The target is the sulfurtransferase complex subunit TusB from Gammaproteobacteria.

Target sequence: MTDANLYLIQASFDSTTTSLAQLNAMYAPQDSVVLMGDAVLHQHHPLCAQLDKIYVLENDAEILNGHLAKNVHPIDYAAFATLCLAHQRCISLK

Starting antibody Fv, numbered sequentially along each chain: VH: QITLKESGPTLVKPTQTLTLTCTVSGFSLSEHSVHWIRQPPGKALEWLGVIYSIGSTSYNAAFMSRLTITKDNSKNQVVLTMNNMDPVDTATYYCARGHYVDFEENYWGQGTLVTVSS VL: DIQMTQSPSSLSASVGDRVTITCKASQDIKKHLAWYQQKPGKAPKLLIYDASKRYTGVPDRFSGSGYGTDFTFTISSLQPEDIATYFCQQDFDQSLTFGQGTKLEIK

This is the structural model for those sequences.
């Protein structure tokens, strides 16, 4: 439906800042971002904080123990599937 | 066909516990979150809480001391339990499928009016 | 919590009129505002999301605009079936906060 990219940030905790720098170089305003796994622990990183919305799978949000940044939104698997199908490309940054 | 339907008592006495059941069809509770929202007569909607697909919950702080949301995925049921009902809790209670992603559809049940009086 | 304030609380208009309703947020919510229509005895129905995007099946006469704290909902040519209460809702953070609504009647 949209000619936008979906970025999946799947990096380890230690390498997520590198992946966020890559995201920043490629990101356009219509693009969507999902933090996955341990990458969710970087939700307060300045490059995350400047984003309009960040999606996180419900299971990964449990790592944050209820301490979600305002722009971080838990999504279920059906919402994640819809998000993937709505974008022209899904790009994994590991 | 995606549907949600609320059921339970329409009259509850003060101090009693309200139990409402949301029965869903056309989607899996293992894949979608469900919210409870109420509307007192003539007043704004009030969000009560959500049960996520994985079973964890989040509640409106104003209600969390007396509110519990549970579910049974195999029965397609989400259950709201609200303790110590008071006449100010008189409202139409709705269950709804989540609205927190630009691409997710927004579905509400018809609602059920619960009156709290002696 | 983010407070949503609507105006007017009620209004009366004729078929064919342009109707405008405003919603103000207590803090910057960027584009993250939805508009709902609720007819008596019925559940709310989503009309507009992300401030300006029409939900599937919503007629062209319904539109929204705004960014930040000030938002506007417009019905370009009022129809008899548009009698309802209209309200905004923010989804900027994880809580759901609703405006108190605007009751729209036809003269």
């Amino acid at each position: 439906m949209t000619d936008a990219n979906l970025y999946l940030i799947q990096a380890s905790f230690d390498s997520t800042t590198t992946s966020l720098a890559q995201l920043n170089a490629m990101y356009a305003p219509q693009d969507s971002v999902v933090l996955m796994g341990d990458a969710v622990l970087h939700q307060h990183h300045p490059l995350c904080a400047q984003l309009d919305k960040i999606y996180v799978l419900e299971n990964d949000a449990e790592i944050l123990n209820g301490h979600l940044a305002k722009n971080v939104h838990p999504i279920d698997y059906a919402a994640f599937a819809t998000l993937c199908l709505a974008h022209q490309r899904c790009i994994s940054l590991k | 066909q995606i549907t949600l339907k609320e059921s339970g008592p329409t009259l509850v006495k003060p101090t009693q516990t309200l139990t409402l059941t949301c029965t869903v069809s056309g989607f899996s509770l293992s894949e979608h979150s469900v919210h409870w929202i109420r509307q007192p007569p003539g007043k704004a909607l009030e969000w009560l809480g959500v049960i996520y697909s994985i079973g964890s919950t989040s509640y409106n702080a104003a209600f969390m001391s007396r509110l519990t949301i549970t579910k049974d995925n195999s029965k397609n049921q989400v259950v709201l339990t609200m303790n110590n009902m008071d006449p100010v809790d008189t409202a139409t209670y709705y269950c709804a499928r989540g609205h927190y992603v630009d691409f997710e559809e927004n579905y509400w049940g018809q609602g059920t009016l619960v009156t709290v009086s002696s | 919590d983010i407070q949503m304030t609507q105006s007017p609380s009620s209004l009366s208009a004729s078929v064919g009129d342009r109707v405008t309703i405003t919603c103000k947020a207590s803090q910057d919510i960027k584009k993250h505002l939805a508009w709902y229509q609720q007819k008596p005895g019925k559940a709310p129905k989503l009309l507009i999301y992300d401030a300006s995007k029409r939900y599937t099946g919503v007629p062209d006469r319904f539109s929204g605009s705004g960014y930040g704290t000030d938002f506007t909902f417009t019905i370009s040519s009022l129809q008899p079936e548009d009698i309802a209460t209209y309200f905004c809702q923010q989804d900027f953070d994880q809580s759901l906060t609703f405006g108190q609504g605007t009751k729209l009647e036809i003269k």

All structures and binding effects here come from computation, not measurement.

## Mutant 1

Predicted affinity (heavy-chain Phe103→Lys with light-chain His32→Tyr): essentially no departure from the baseline, the starting design.

Phe103, in CDR-H3, rests against target Leu83, Ala86 and His87, whereas lysine finds no stable partner. In CDR-L1, tyrosine keeps histidine's packing against target Asp52 and Lys53 but loses the hydrogen bond to Asp52. The salt bridge from heavy-chain Asp102 to target Lys53 also goes. These contacts appear dispensable, and neither mutation is kept.

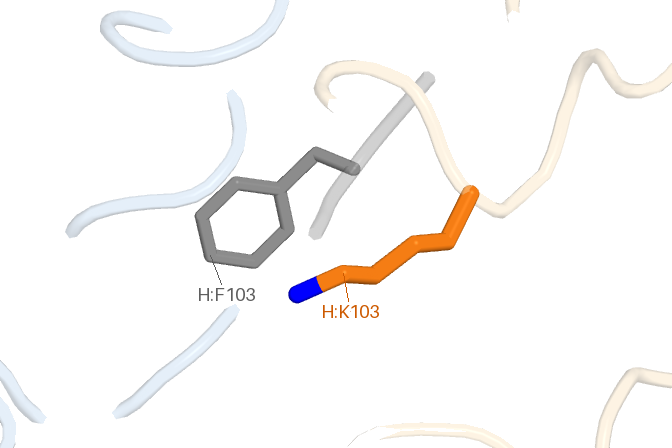
Heavy-chain Phe103→Lys, old side chain (gray) overlaid on new (orange), with no target residue (blue in other close-ups) near enough to draw. Each close-up shows one of several predicted models, with close polar atoms joined by dashes; only those that persist from model to model count as bonds in the text.

## Mutant 2

The modeled complex suggests that light-chain His32→Trp leaves binding about level with the baseline.

Tryptophan still covers target Asp52 and Lys53, without the hydrogen bond. Heavy-chain His32, Asp102 and Phe103 lose contact with target Ala78, Lys53 and His87, respectively. An aromatic face may be enough at this light-chain position. The baseline stands.

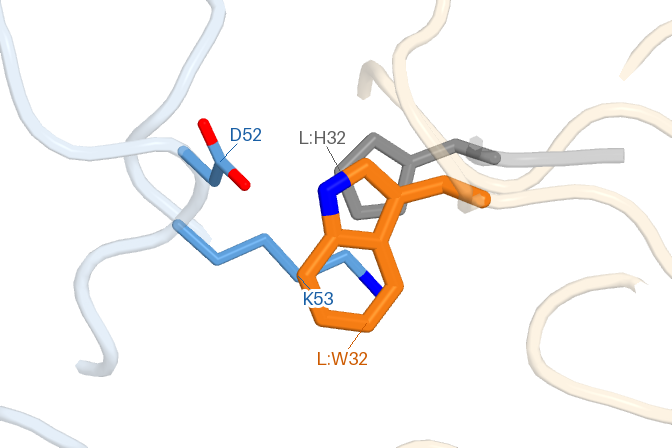
Light-chain His32→Trp beside target Asp52 and Lys53.

## Mutant 3

The heavy-chain Ser53→Asn mutant is set against the baseline, and its predicted binding is far inferior.

This CDR-H2 serine hydrogen-bonds to target Glu58 through both backbone and side chain. With asparagine, no reliable pose emerges. A short hydroxyl probably fits the carboxylate where a longer amide cannot, and serine stays.

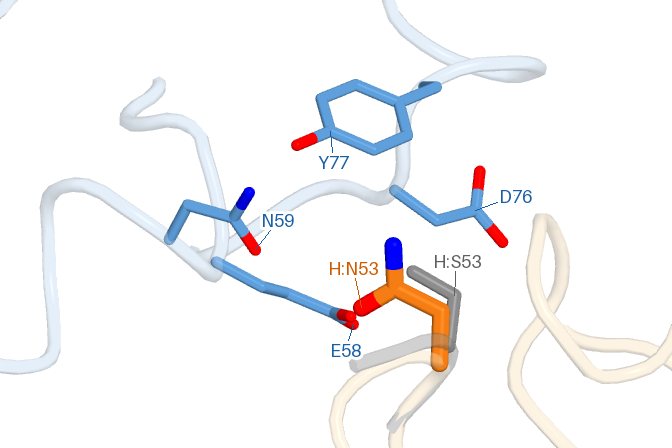
Heavy-chain Ser53→Asn with target Glu58, Asn59, Asp76 and Tyr77.

## Mutant 4

Predicted affinity (light-chain Gln94→Met): a decline from the baseline.

Gln94, in CDR-L3, lies against target Leu68 and hydrogen-bonds to the backbone of Ala69 and Val72. The mutant cannot be placed with confidence. Methionine may put a similarly long side chain beside that backbone without an amide to pair with it. The mutation is dropped.

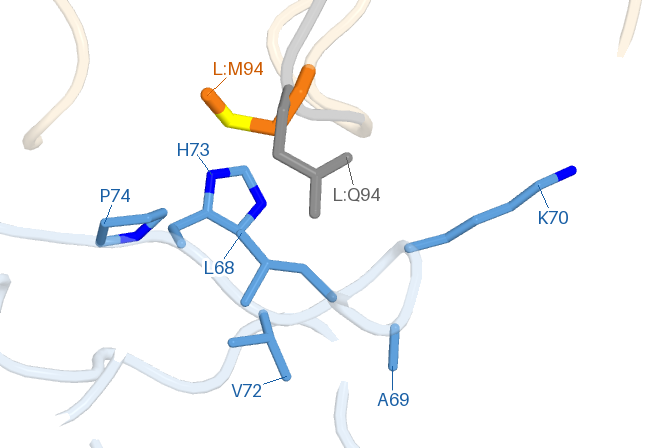
Light-chain Gln94→Met near target Leu68, Ala69, Val72 and His73.

## Mutant 5

In the modeled complex, heavy-chain Phe103→Arg makes little difference to binding relative to the baseline.

Like lysine, arginine gives up the packing against target Leu83, Ala86 and His87 and forms nothing lasting. Heavy-chain Asp102 again loses its salt bridge to target Lys53. This supports a minor role for Phe103, which remains in place.

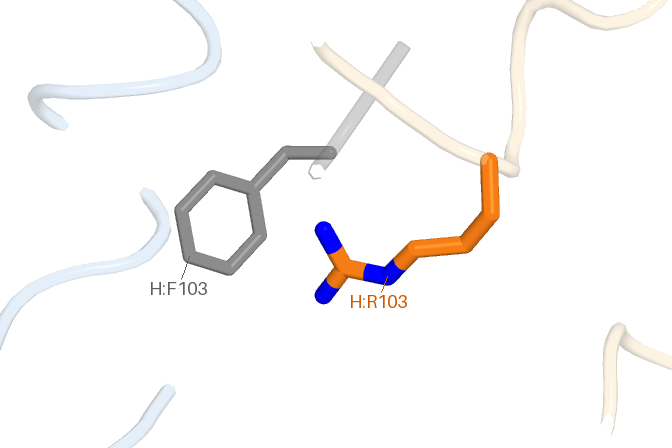
Heavy-chain Phe103→Arg, old binder overlaid on the new pose, with no target residue near enough to draw.

## Mutant 6

Set against the baseline, the light-chain Lys30→Arg mutant has superior predicted binding.

The CDR-L1 lysine leans on target Asp52, while arginine only grazes Ala49 through Asp52. Light-chain Phe92 gains packing against target Asn71, and heavy-chain Asp102 and Phe103 let go of target Lys53 and His87, respectively. A broad guanidinium group could suit this loop's carbonyls and negative charge, though the contacts do not clearly explain the gain. Arg30 joins the baseline.

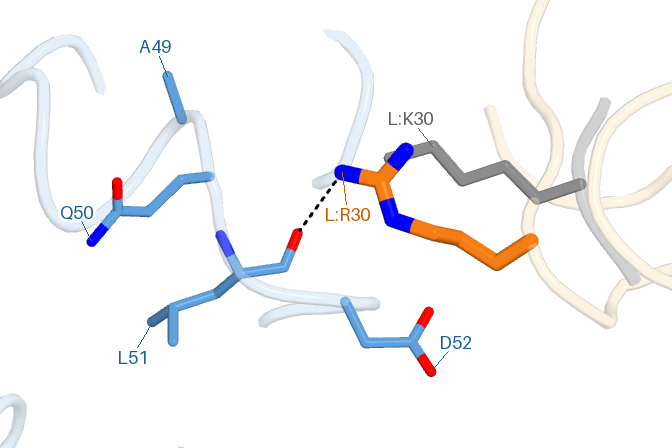
Light-chain Lys30→Arg alongside target Ala49, Gln50, Leu51 and Asp52.

## Mutant 7

Predicted affinity (heavy-chain Tyr100→Pro with light-chain Gln94→Val): a large improvement over the baseline.

In CDR-H3, tyrosine lies against target Ala79 and Thr82, whereas proline sits on Ile75. Heavy-chain His99 picks up Ala79, and heavy-chain Val101 trades target Tyr55 for Thr82. Light-chain Val94 gives up glutamine's hydrogen bonds and target Leu68 to meet target His73, while light-chain Arg30 gains a hydrogen bond to the target Gln50 backbone.

Proline may hold its loop in a better-fitting shape, and compact valine may suit the histidine ring, but their contributions cannot be separated. Both carry forward.

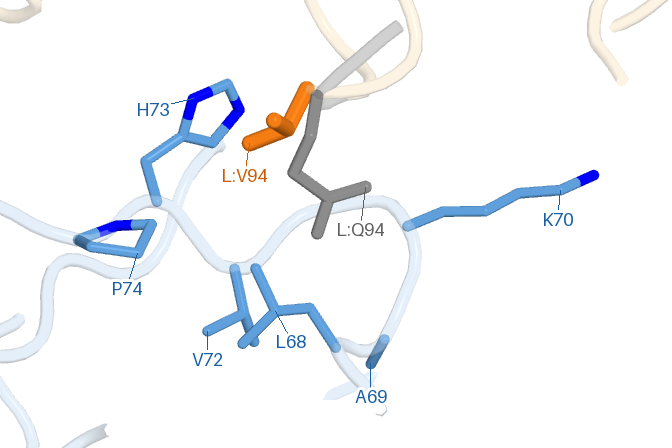
Light-chain Gln94→Val with target Leu68, Ala69, Val72 and His73.

## Mutant 8

The modeled complex suggests that light-chain Phe92→Ile greatly loosens binding versus the baseline.

Isoleucine preserves this CDR-L3 position's packing against target Asp52 and its backbone hydrogen bond to His73, but misses Asn71. Light-chain Gln27 and Arg30 lose hydrogen bonds to target Lys70 and Gln50, respectively, and heavy-chain Val101 slips from target Thr82 back to Tyr55. The flat ring seems to seat the interface in a way a branched hydrophobic group cannot. Phenylalanine stays.

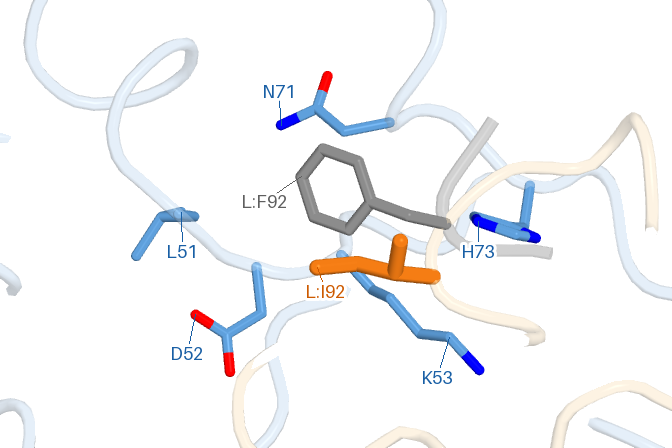
Light-chain Phe92→Ile among target Asp52, Asn71 and His73.

## Mutant 9

The heavy-chain Ser58→Tyr mutant is compared with the baseline, and its computed binding is superior.

This CDR-H2 serine hardly reaches target Leu68. Tyrosine lies against both Gly66 and Leu68, and light-chain framework residue Ile2 gains contact with target Lys70. The larger ring probably buries nonpolar loop surface that serine leaves open. Tyr58 enters the baseline.

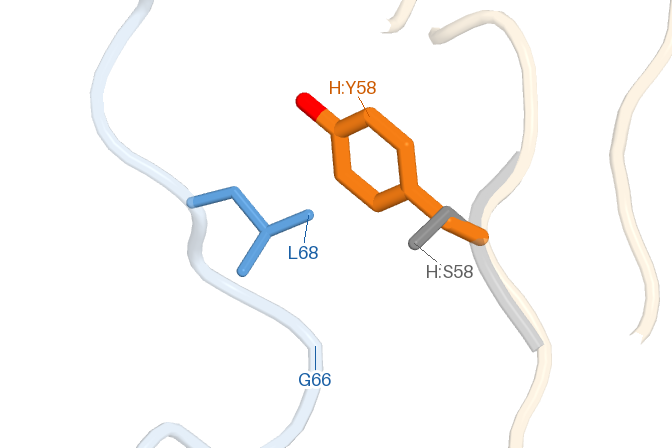
Heavy-chain Ser58→Tyr beside target Gly66 and Leu68.

## Mutant 10

Predicted affinity (light-chain Phe92→Asp with light-chain Asp93→Leu): a steep decline from the baseline.

Phe92 contacts target Asp52, Asn71 and His73, and Asp93 rests against target Lys70. The mutant yields no trustworthy pose. Plausibly, the new aspartate repels Asp52 while leucine removes a favorable charge near Lys70, though neither effect is isolated. Both mutations are discarded.

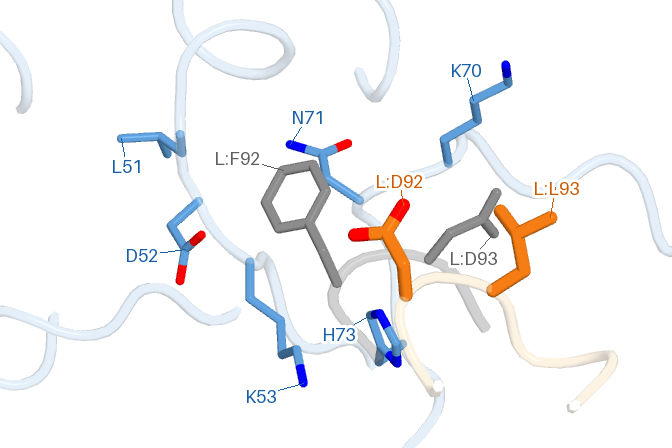
Light-chain Phe92→Asp and Asp93→Leu with target Asp52, Lys70, Asn71 and His73.

## Mutant 11

Modeling indicates that light-chain Arg30→Ile binds far more loosely than the baseline.

Arginine by now hydrogen-bonds to the backbone of target Gln50 and Leu51, and isoleucine retains only the packing against Asp52. Light-chain Ile2 and Phe92 also lose target Lys70 and Asp52, respectively. This loop apparently favors a long hydrogen-bond donor, and arginine is retained.

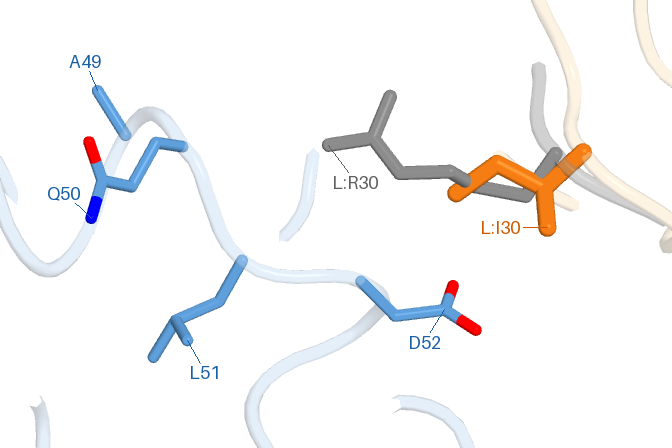
Light-chain Arg30→Ile facing target Ala49, Gln50, Leu51 and Asp52.

## Mutant 12

The mutant pairing heavy-chain His32→Tyr with light-chain Val94→Gln is far inferior to the baseline in predicted binding.

In CDR-H1, histidine skims target Asp76, while tyrosine meets Ala78. Glutamine leaves target His73, regains Leu68 and forms hydrogen bonds with the Ala69 and Lys70 backbone. Heavy-chain Ile54 and Val101 gain target Asn59 and Tyr55, but heavy-chain Tyr58 loses target Gly66 and light-chain Ile2 loses Lys70. The added hydrogen bonds may come at the expense of overall fit, although either mutation could be responsible. Neither is kept.

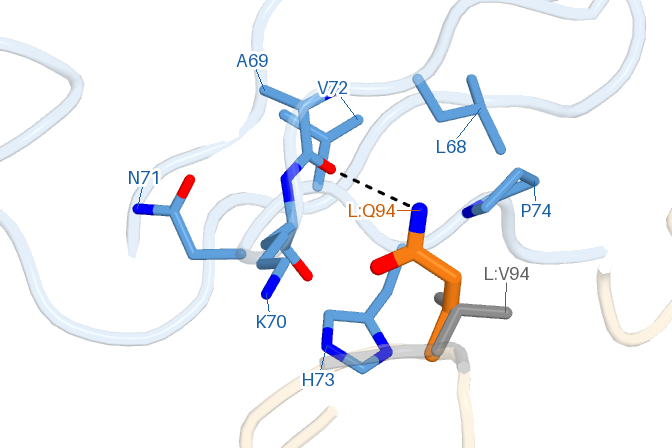
Light-chain Val94→Gln near target Leu68, Ala69, Lys70 and His73.

## Mutant 13

Predicted affinity (heavy-chain Glu31→Asp): no appreciable departure from the baseline.

Either acid at this CDR-H1 position merely brushes target Asp76, so shortening the side chain probably has little to disturb. Glutamate stays.

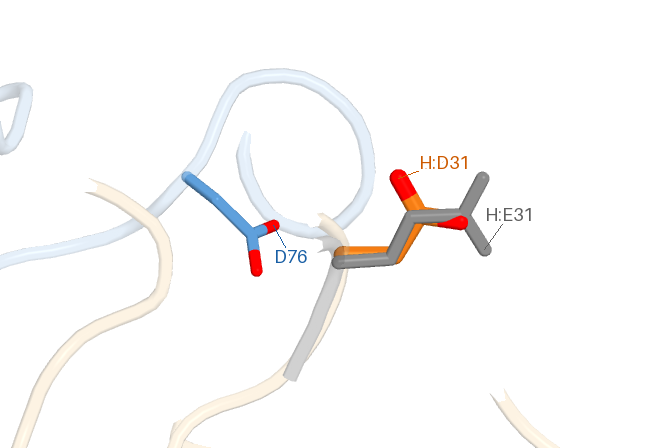
Heavy-chain Glu31→Asp beside target Asp76.

## Mutant 14

The modeled complex suggests that heavy-chain Pro100→Thr with light-chain Phe92→Tyr loosens binding versus the baseline.

Threonine exchanges proline's packing against target Ile75 for glancing contacts there and nearby, and heavy-chain His99 loses target Ala79. Tyrosine keeps phenylalanine's contacts with target Asp52, Asn71 and His73. Heavy-chain Ile54 and Val101 gain target Asn59 and Tyr55, and the light-chain Asp91 backbone bonds to His73, without compensating. Losing proline looks the likelier cause, but the pairing leaves this unproven. The baseline is unchanged.

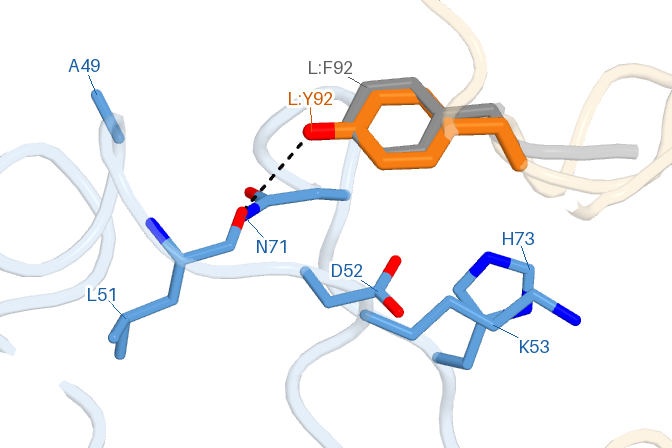
Light-chain Phe92→Tyr among target Asp52, Asn71 and His73.

## Mutant 15

Set against the baseline, the mutant with heavy-chain Glu31→Lys and His32→Arg is practically indistinguishable in predicted binding.

Lysine, like glutamate, scarcely reaches target Asp76, while arginine turns histidine's faint contact into a salt bridge with it. Heavy-chain Ile54 and Val101 again gain target Asn59 and Tyr55. A peripheral charge pair may only just repay the cost of shedding water. Neither mutation carries forward.

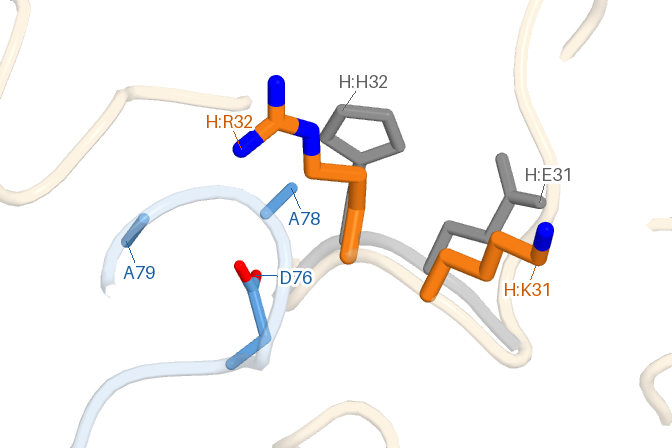
Heavy-chain Glu31→Lys and His32→Arg with target Asp76, Ala78 and Ala79.

## Final design

Mutant 9 is the overall best, with far better predicted binding than the start and a confidently modeled interface. It carries heavy-chain Ser58→Tyr and Tyr100→Pro, plus light-chain Lys30→Arg and Gln94→Val.

Final sequence: VH: QITLKESGPTLVKPTQTLTLTCTVSGFSLSEHSVHWIRQPPGKALEWLGVIYSIGSTYYNAAFMSRLTITKDNSKNQVVLTMNNMDPVDTATYYCARGHPVDFEENYWGQGTLVTVSS VL: DIQMTQSPSSLSASVGDRVTITCKASQDIRKHLAWYQQKPGKAPKLLIYDASKRYTGVPDRFSGSGYGTDFTFTISSLQPEDIATYFCQQDFDVSLTFGQGTKLEIK

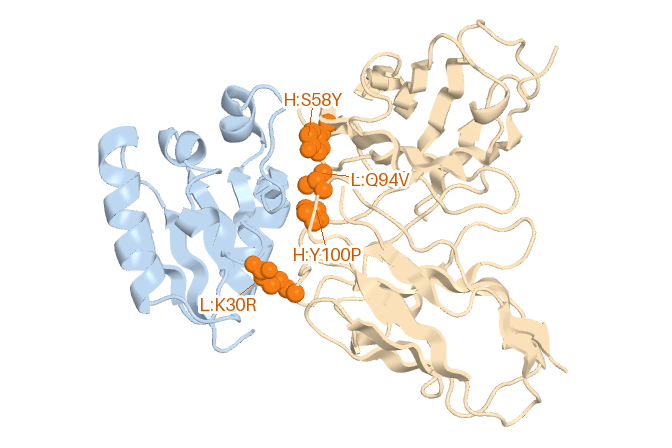
The final complex, target pale blue and binder pale orange, with side chains that differ from the start as orange spheres.

On the heavy chain, the predictions favor a small hydroxyl at position 53 for target Glu58, flanked by packing from Tyr52 and Ile54, and an aromatic ring at 58 over target Gly66 and Leu68. On the light chain, they favor arginine at 30 for the target Gln50 and Leu51 backbone, and phenylalanine at 92 spanning target Asp52 and Asn71. Compact, nonpolar heavy-chain Pro100 and light-chain Val94 are favored as a pair, against target Ile75 and His73.

The predictions disfavor asparagine at heavy-chain 53, isoleucine at light-chain 30 or 92, methionine at light-chain 94, and light-chain Asp92 combined with Leu93. They show little to gain from larger rings at light-chain 32, or from positive charges at heavy-chain 31, 32 or 103.